The target was a type II toxin-antitoxin system RelE/ParE family toxin from a Planctomycetota bacterium.

Target sequence: MSRVVLSEAARFDRREITAYTVERFGLAQARRLRDRFEATLNSLAESPLIGRTNEELDPPGRSFRYFVVMKSFIIVYEPTDAGIRVARLLHGARNLAAELDRDAGDED

Starting nanobody sequence: QVQLVESGGGLVQAGGSLRLSCTASGRTFGILLWAWFRQAPGKEREFLATVIVINDYTYYMDSVKGRFTISRDKGKNTVYLQMDSLKPEDTAVYYCTALVVSRDFDYYWGQGTQVTVSS

Predicted starting complex, target first:
């Protein structure tokens, strides 16, 4: 069966993006984002080779695939026998803003 | 392990233009995206623009959209910020940053370059 497996880092990324979206844009927008991510991940699990490879982006010993969602989110994943394993879920502007907020020491 | 160096800052009159450059050096790494930030005296650091490497998608804050253009040179590990129609309010230290594929996906920051826009 096709499967989507999120790494611990990817689960953290998803929570961070969701929390940021709820705070800035409300629950309705956060639900739409969740649904779009879920649909996209399921599609990647059905066709794991659709994401682009880029040797310039890969660390030594790893070969990731990269798929862009809604123009600004990046799904970083590896194909598996059953589907995909998601390494990270990234958003340029939002992830950078969240990193700056973390540097300010916000634990809650 | 990755060092970012900005250049191209300086003094310019309002309405003028500058082109900033930021070059990464160090080990061969996968840069996923580049971004530019700025910090004016007494203000918090402000995000300006980003480019996502895999598809060259760009995103701009409204305050700079239409005046600033982010671009990159494939194969040279260099990102640019073309700044046109500069205003005194654009006076700040400009920083580049890069998100790099590593075990934990690290952000790297340059030292900054001063841009001063006179009336």
């Amino acid at each position: 069966m096709s499967r989507v497996v999120l790494s611990e880092a990817a689960r953290f990324d998803r929570r961070e993006i969701t929390a940021y979206t709820v705070e800035r844009f409300g629950l309705a927008q956060a639900r739409r984002l969740r649904d779009r991510f879920e649909a996209t991940l399921n599609s990647l699990a059905e066709s794991p080779l659709i994401g682009r490879t880029n040797e310039e982006l890969d660390p030594p010993g790893r070969s990731f695939r990269y798929f862009v969602v809604m123009k600004s989110f990046i799904i970083v994943y590896e194909p598996t026998d059953a589907g995909i394993r998601v390494a990270r879920l990234l958003h340029g502007a939002r992830n950078l803003a969240a990193e700056l907020d973390r540097d300010a020491g916000d634990e809650d | 392990q990755v060092q970012l160096v900005e250049s191209g800052g300086g003094l310019v009159q309002a309405g003028g233009s500058l082109r900033l450059s930021c070059t990464a050096s160090g080990r061969t790494f996968g840069i996923l995206l580049w971004a530019w930030f700025r910090q004016a005296p007494g203000k918090e650091r402000e995000f300006l623009a980003t480019v996502i490497v895999i598809n060259d998608y760009t995103y701009y804050m409204d305050s700079v959209k239409g005046r600033f253009t982010i671009s990159r040179d494939k194969g040279k590990n260099t990102v640019y910020l073309q700044m046109d129609s500069l205003k005194p309010e654009d006076t700040a230290v400009y920083y580049c940053t890069a998100l790099v594929v590593s075990r934990d996906f690290d952000y790297y920051w340059g030292q900054g370059t001063q841009v001063t826009v006179s009336s």

All structures and judgments about binding here came from computation, not from experiments.

The first trial made two changes in the binder's CDR3, F105Y and Y107F. F105 had rested against target V76 and R88, and Y107 against target L96 and E99. Predicted binding was weaker, and both changes were dropped. The variant could not be placed reliably on the target, so its contacts offered no explanation.

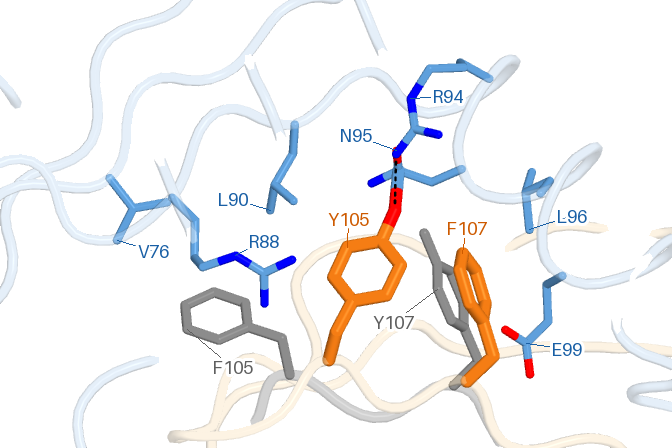
F105Y and Y107F near target V76, R88, L96 and E99, with old side chains in gray, new ones in orange and target residues in blue. Dashes in these pictures mark polar contacts in a single prediction; the discussion ignores those that don't recur across predictions.

Trial 2 combined L33I in CDR1 with I52N in CDR2. L33 had only grazed target G92 and L96, while I52 lay against target S72 and I74. The modelled interface improved greatly, and this variant became the parent sequence. I33 packed against target L90 and G92, N52 retained target I74, and binder L99 also reached target L90. Better packing around that leucine may have contributed, although neither change was tested alone.

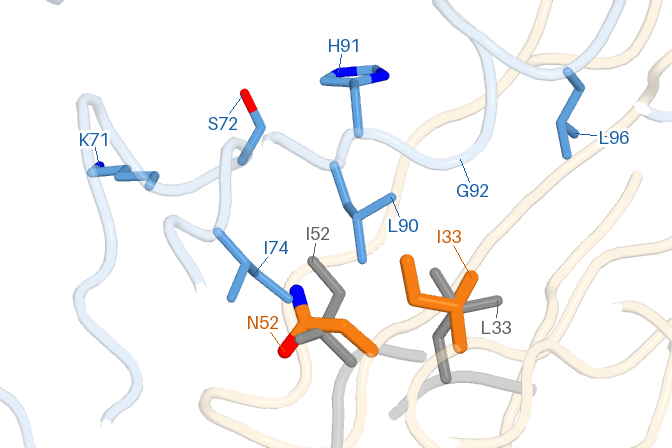
L33I and I52N with target S72, I74, L90 and G92.

Trial 3 introduced L32W in CDR1 and F105D. L32 had contacted target Y66 and I74; F105 sat among target F64, V76, A87 and R88, with its backbone hydrogen-bonded to the arginine. The variant came out far behind in the prediction and was discarded. No dependable binding geometry emerged. Tryptophan may have been too bulky, or aspartate too costly to bury against a largely nonpolar patch.

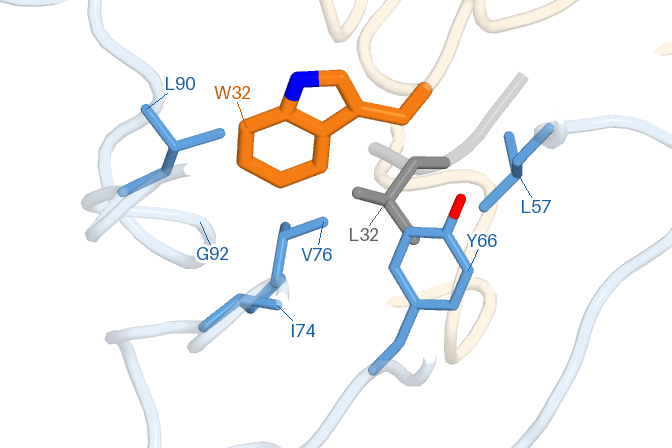
L32W with target L57, Y66, I74 and L90.

Trial 4 paired Y57A in CDR2 with V101L in CDR3. Y57 had lain along target K71 and S72, and V101 against target L57 and F64. Predicted binding was much weaker, so the parent sequence stood. A57 kept only target K71, L101 shifted to target P59 and Y66, and binder F105 lost target V76. Lost aromatic surface and displaced CDR3 packing were both plausible causes.

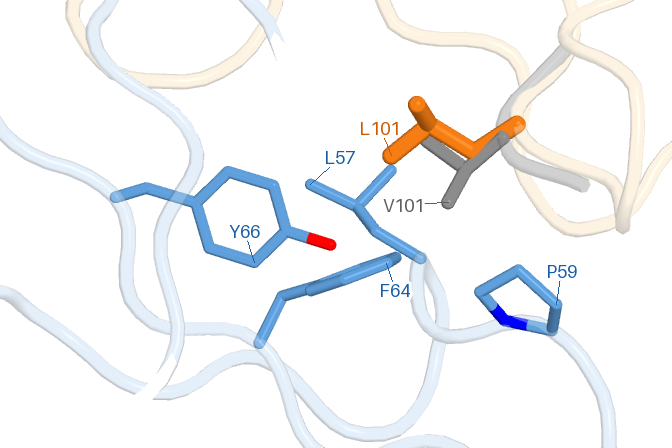
V101L with target L57, P59, F64 and Y66.

In trial 5, CDR1 received G30A and L32K. G30 had formed a backbone-to-backbone hydrogen bond with target E56, and L32 had packed against target Y66 and I74. The modelled interface deteriorated sharply, and neither change was kept. The binder's placement became uncertain, possibly because lysine brought a charge to a hydrophobic surface.

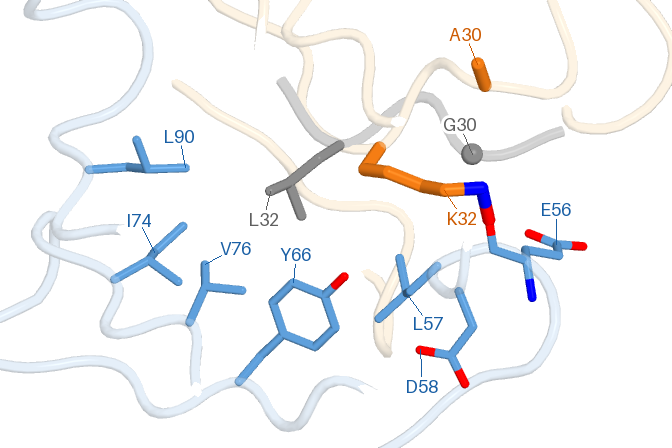
G30A and L32K with target E56, L57, Y66 and I74.

Trial 6 tested V101Q and Y107R, replacing the valine against target L57 and F64 and the tyrosine against target L96 and E99. The variant was expected to be a much weaker binder and was set aside. Q101 kept only target F64, while R107 skimmed the region from target H91 to E99 without settling. Both polar replacements probably covered nonpolar surface less well.

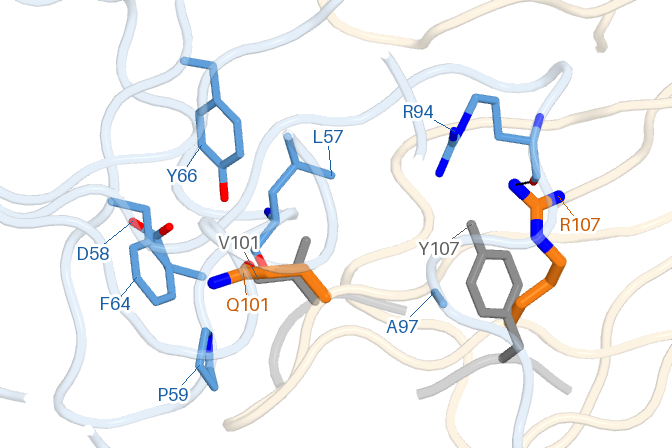
V101Q and Y107R with target L57, F64, R94 and A97.

Trial 7 made Y59E in CDR2 and S102T in CDR3. Y59 had leaned on target H91 and A93, whereas S102 only brushed target P59 and F64. Predicted binding was stronger, and both changes entered the parent sequence. E59 formed a hydrogen bond with target H91, and T102 remained marginal beside target P59. The new polar contact seemed the likelier contributor, though the pair was tested together.

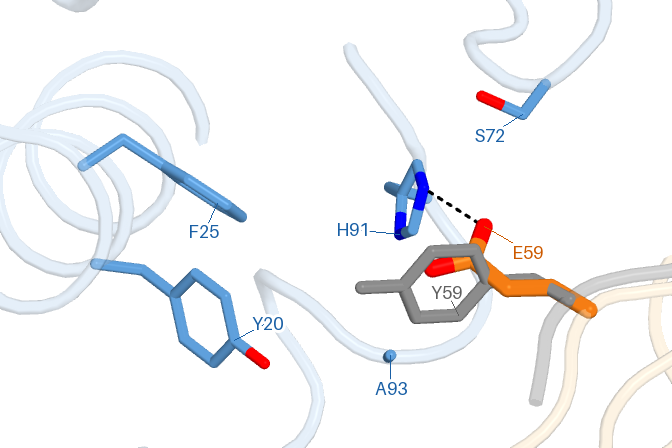
Y59E with target S72, H91 and A93.

Trial 8 altered CDR1 with I31L and I33V. In the current parent sequence, I31 lightly touched target L57, and I33 sat loosely by target I74, L90 and G92. The pair came out behind in the prediction and was dropped. L31 stayed peripheral and V33 settled against target G92, but binder L32 and T50 lost packing and F105 lost its backbone hydrogen bond. The shorter valine may have shifted its neighbours.

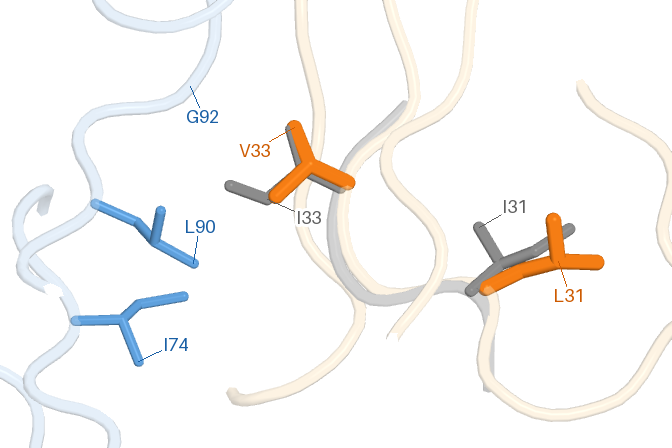
I31L and I33V with target I74, L90 and G92.

Trial 9 combined G30I with Y107D. G30 had made only glancing contact with target E56 and L57, while Y107 covered target L96 and E99. The modelled interface deteriorated greatly, leaving the parent sequence in place. I30 packed against both of its target neighbours, but D107 put a negative charge close to target E99, and binder F29, L32 and V101 lost contacts. Charge repulsion probably contributed, perhaps alongside distortion of CDR1.

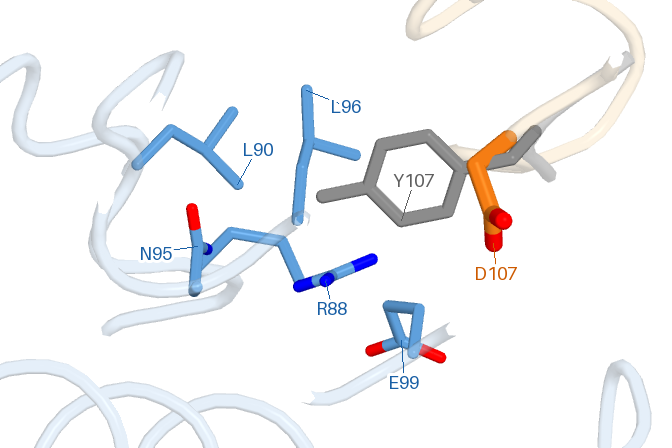
Y107D with target N95, L96 and E99.

Trial 10 applied the reversion I33L together with T102G. I33 had loosely adjoined target I74, L90 and G92, and T102 had grazed target P59. Predicted binding was weaker, and neither change was retained. L33 only brushed target G92, while G102 stayed at the edge of target P59 and F64. Isoleucine may have fitted this surface better, although glycine could also have loosened CDR3.

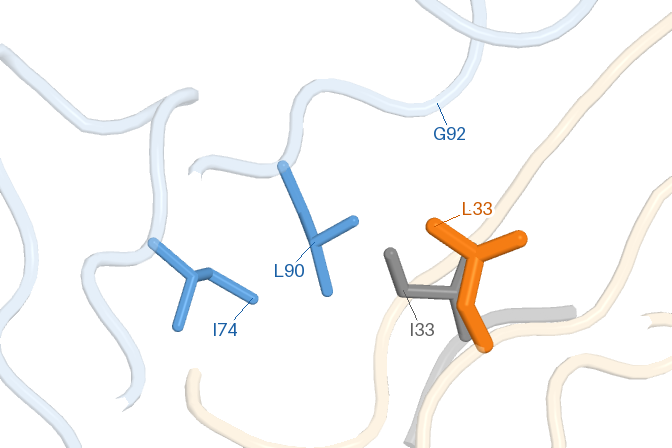
I33L with target I74, L90 and G92.

In trial 11, G30A replaced the glycine bordering target E56 and L57, and F105L replaced the ring among target F64, V76, A87 and R88. The variant was expected to be a weaker binder and was not kept. A30 packed against target L57, but binder F29 lost target P60. L105 preserved the backbone hydrogen bond yet no longer reached target A87, suggesting that leucine filled the site less completely.

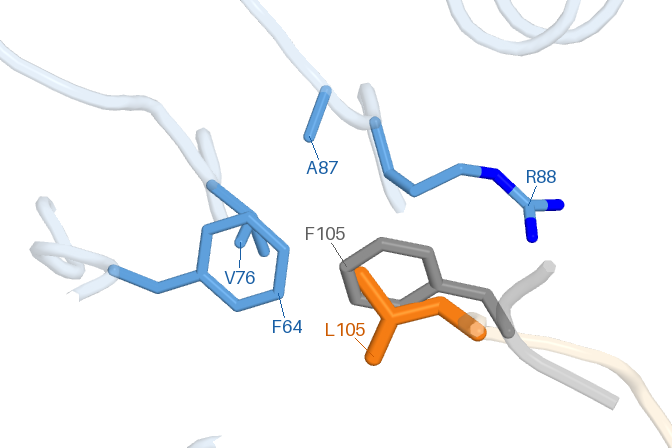
F105L with target F64, V76, A87 and R88.

Trial 12 placed I54M and N55M in CDR2. I54 had contacted target Y66, V68 and I74; N55 touched target V68 and hydrogen-bonded to the backbone of target K71. The design fell far behind in the prediction and was discarded. M54 gained packing and a backbone hydrogen bond with target R52 but left target V68, and binder V53 lost target L57. M55 kept its packing without the asparagine's hydrogen bond, a loss that may have unsettled the loop.

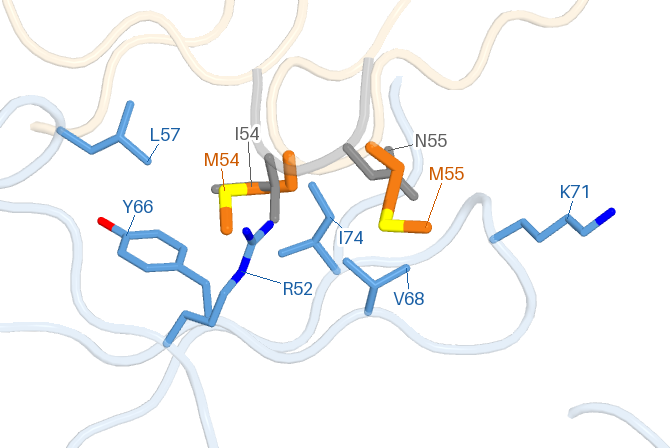
I54M and N55M with target R52, Y66, V68 and K71.

Trial 13 tested N52Y and V53T, at CDR2 positions that had packed against target I74 and L57, respectively. The modelled interface deteriorated, so the parent sequence was unchanged. Y52 added packing and hydrogen bonds to the backbone of target S72 and G92, but T53 scarcely reached target L57, and binder F37, T50 and N55 lost contacts. Accommodating the ring, or making position 53 polar, apparently cost more than the new bonds supplied.

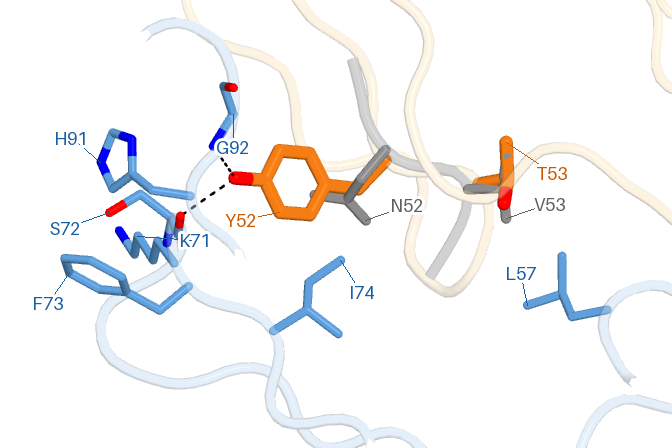
N52Y and V53T with target L57, S72, I74 and G92.

Trial 14 introduced G30N and L32I. G30 had bordered target E56 and L57, and L32 had rested on target Y66 and I74. Predicted binding was weaker, and both changes were dropped. N30 made only faint contacts, I32 added target L57 and L90, and binder F29 lost target P60. Since every variant replacing G30 fared worse, the loop may have needed glycine's flexibility, though each carried a second change.

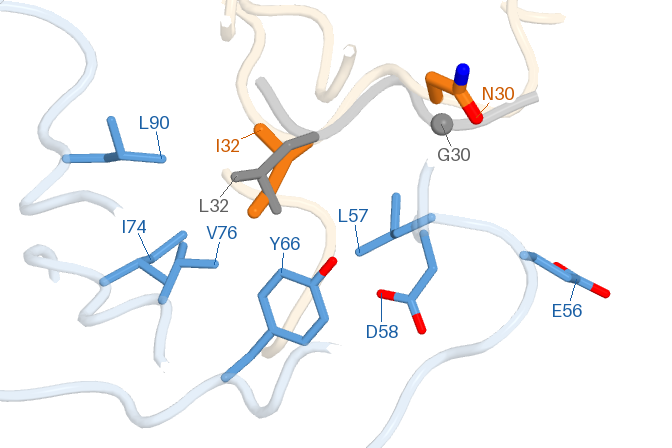
G30N and L32I with target E56, L57, Y66, I74 and L90.

Trial 15 paired F29S in CDR1 with the reversion N52I. F29 had lain against target P59 and P60, and N52 against target I74. The variant came out about level in the prediction and was not adopted. S29 hydrogen-bonded to the backbone of target E56 and I52 added target S72, while binder V53, I54 and N55 lost packing. Gains and losses may have cancelled.

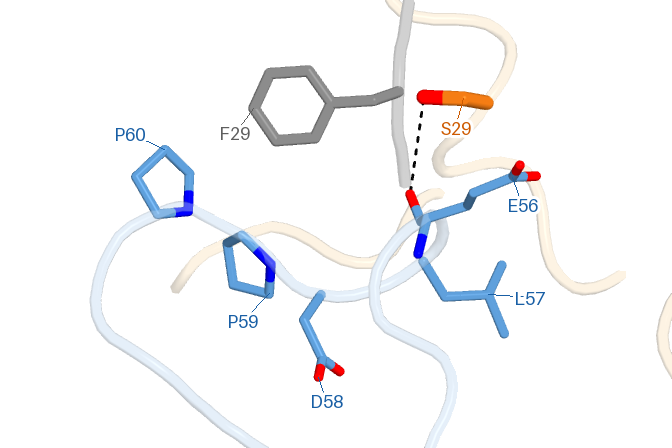
F29S with target E56, P59 and P60.

Trial 16 made I54Y and V101Y. I54 had sat against target Y66, V68 and I74, and V101 against target L57 and F64. The variant was expected to be a far weaker binder and was rejected. Y54 exchanged target I74 for R52, and Y101 exchanged target L57 for P59. Binder R72 gained a salt bridge to target E56, but binder L32 moved from target I74 to L90 and binder N55 left target V68. The larger rings probably disturbed a close fit.

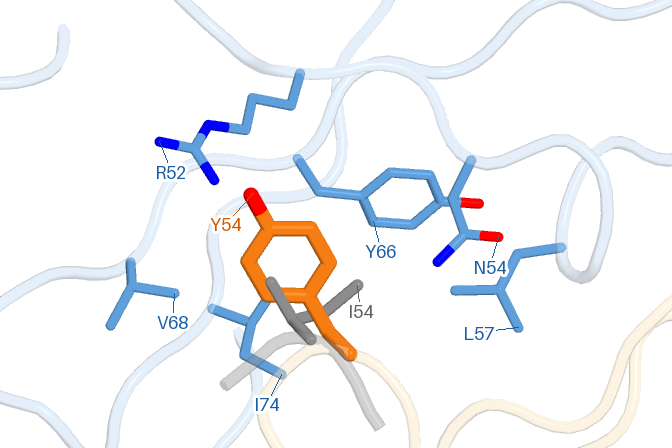
I54Y with target R52, Y66, V68 and I74.

Trial 17 combined R27N and F29S in CDR1. R27 had no persistent contact with the target, while F29 lay against target P59 and P60. Predicted binding was stronger, and both changes were kept. N27 also made no lasting contact, and S29 again hydrogen-bonded to the backbone of target E56. Binder E59 gained a hydrogen bond to target S72, while F105 lost its backbone bond to target R88. The serine's bond may have helped, but an indirect effect of R27N could not be excluded.

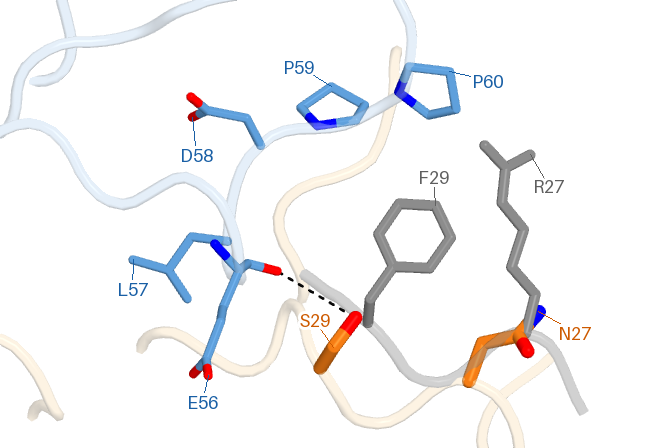
R27N and F29S with target E56, L57, P59 and P60.

The best design overall carried R27N, F29S, L33I, I52N, Y59E and S102T. It came out far ahead of the starting nanobody in the prediction, with a confidently modelled interface.

Final sequence: QVQLVESGGGLVQAGGSLRLSCTASGNTSGILIWAWFRQAPGKEREFLATVNVINDYTEYMDSVKGRFTISRDKGKNTVYLQMDSLKPEDTAVYYCTALVVTRDFDYYWGQGTQVTVSS

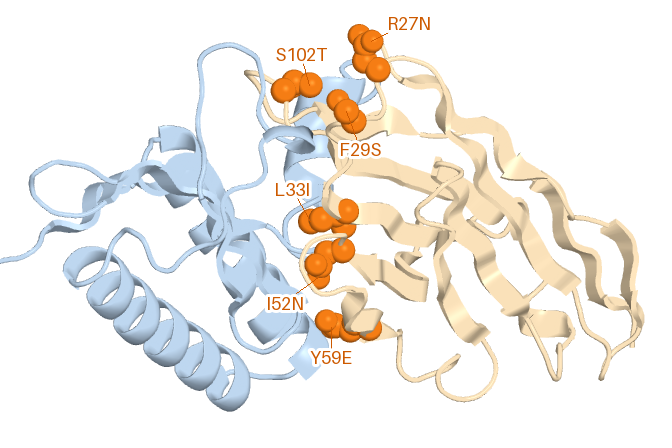
The final complex, with the target in pale blue, the binder in pale orange and side chains that differ from the start as orange spheres.

For this target, the predictions favored a closely fitted hydrophobic surface, although paired changes left each position's preference an inference. Aliphatic side chains at binder L32, I33, V53, I54, L99 and V101 covered target L57, F64, Y66, V68, I74 and L90. Aromatic rings suited binder Y57 against target K71 and S72, F105 against target F64, V76 and R88, and Y107 against target L96 and E99. The binder's framework residues F37, F47 and W109, never varied, covered target A93, L96 and L100.

Polar residues were favored where they had partners: binder S29 and N55 with the backbone of target E56 and K71, and binder E59 with target S72, H91 and, through a salt bridge, R94. The predictions also favored keeping binder G30 and avoiding charges at positions 32, 105 and 107 or larger side chains at 32, 54 and 101.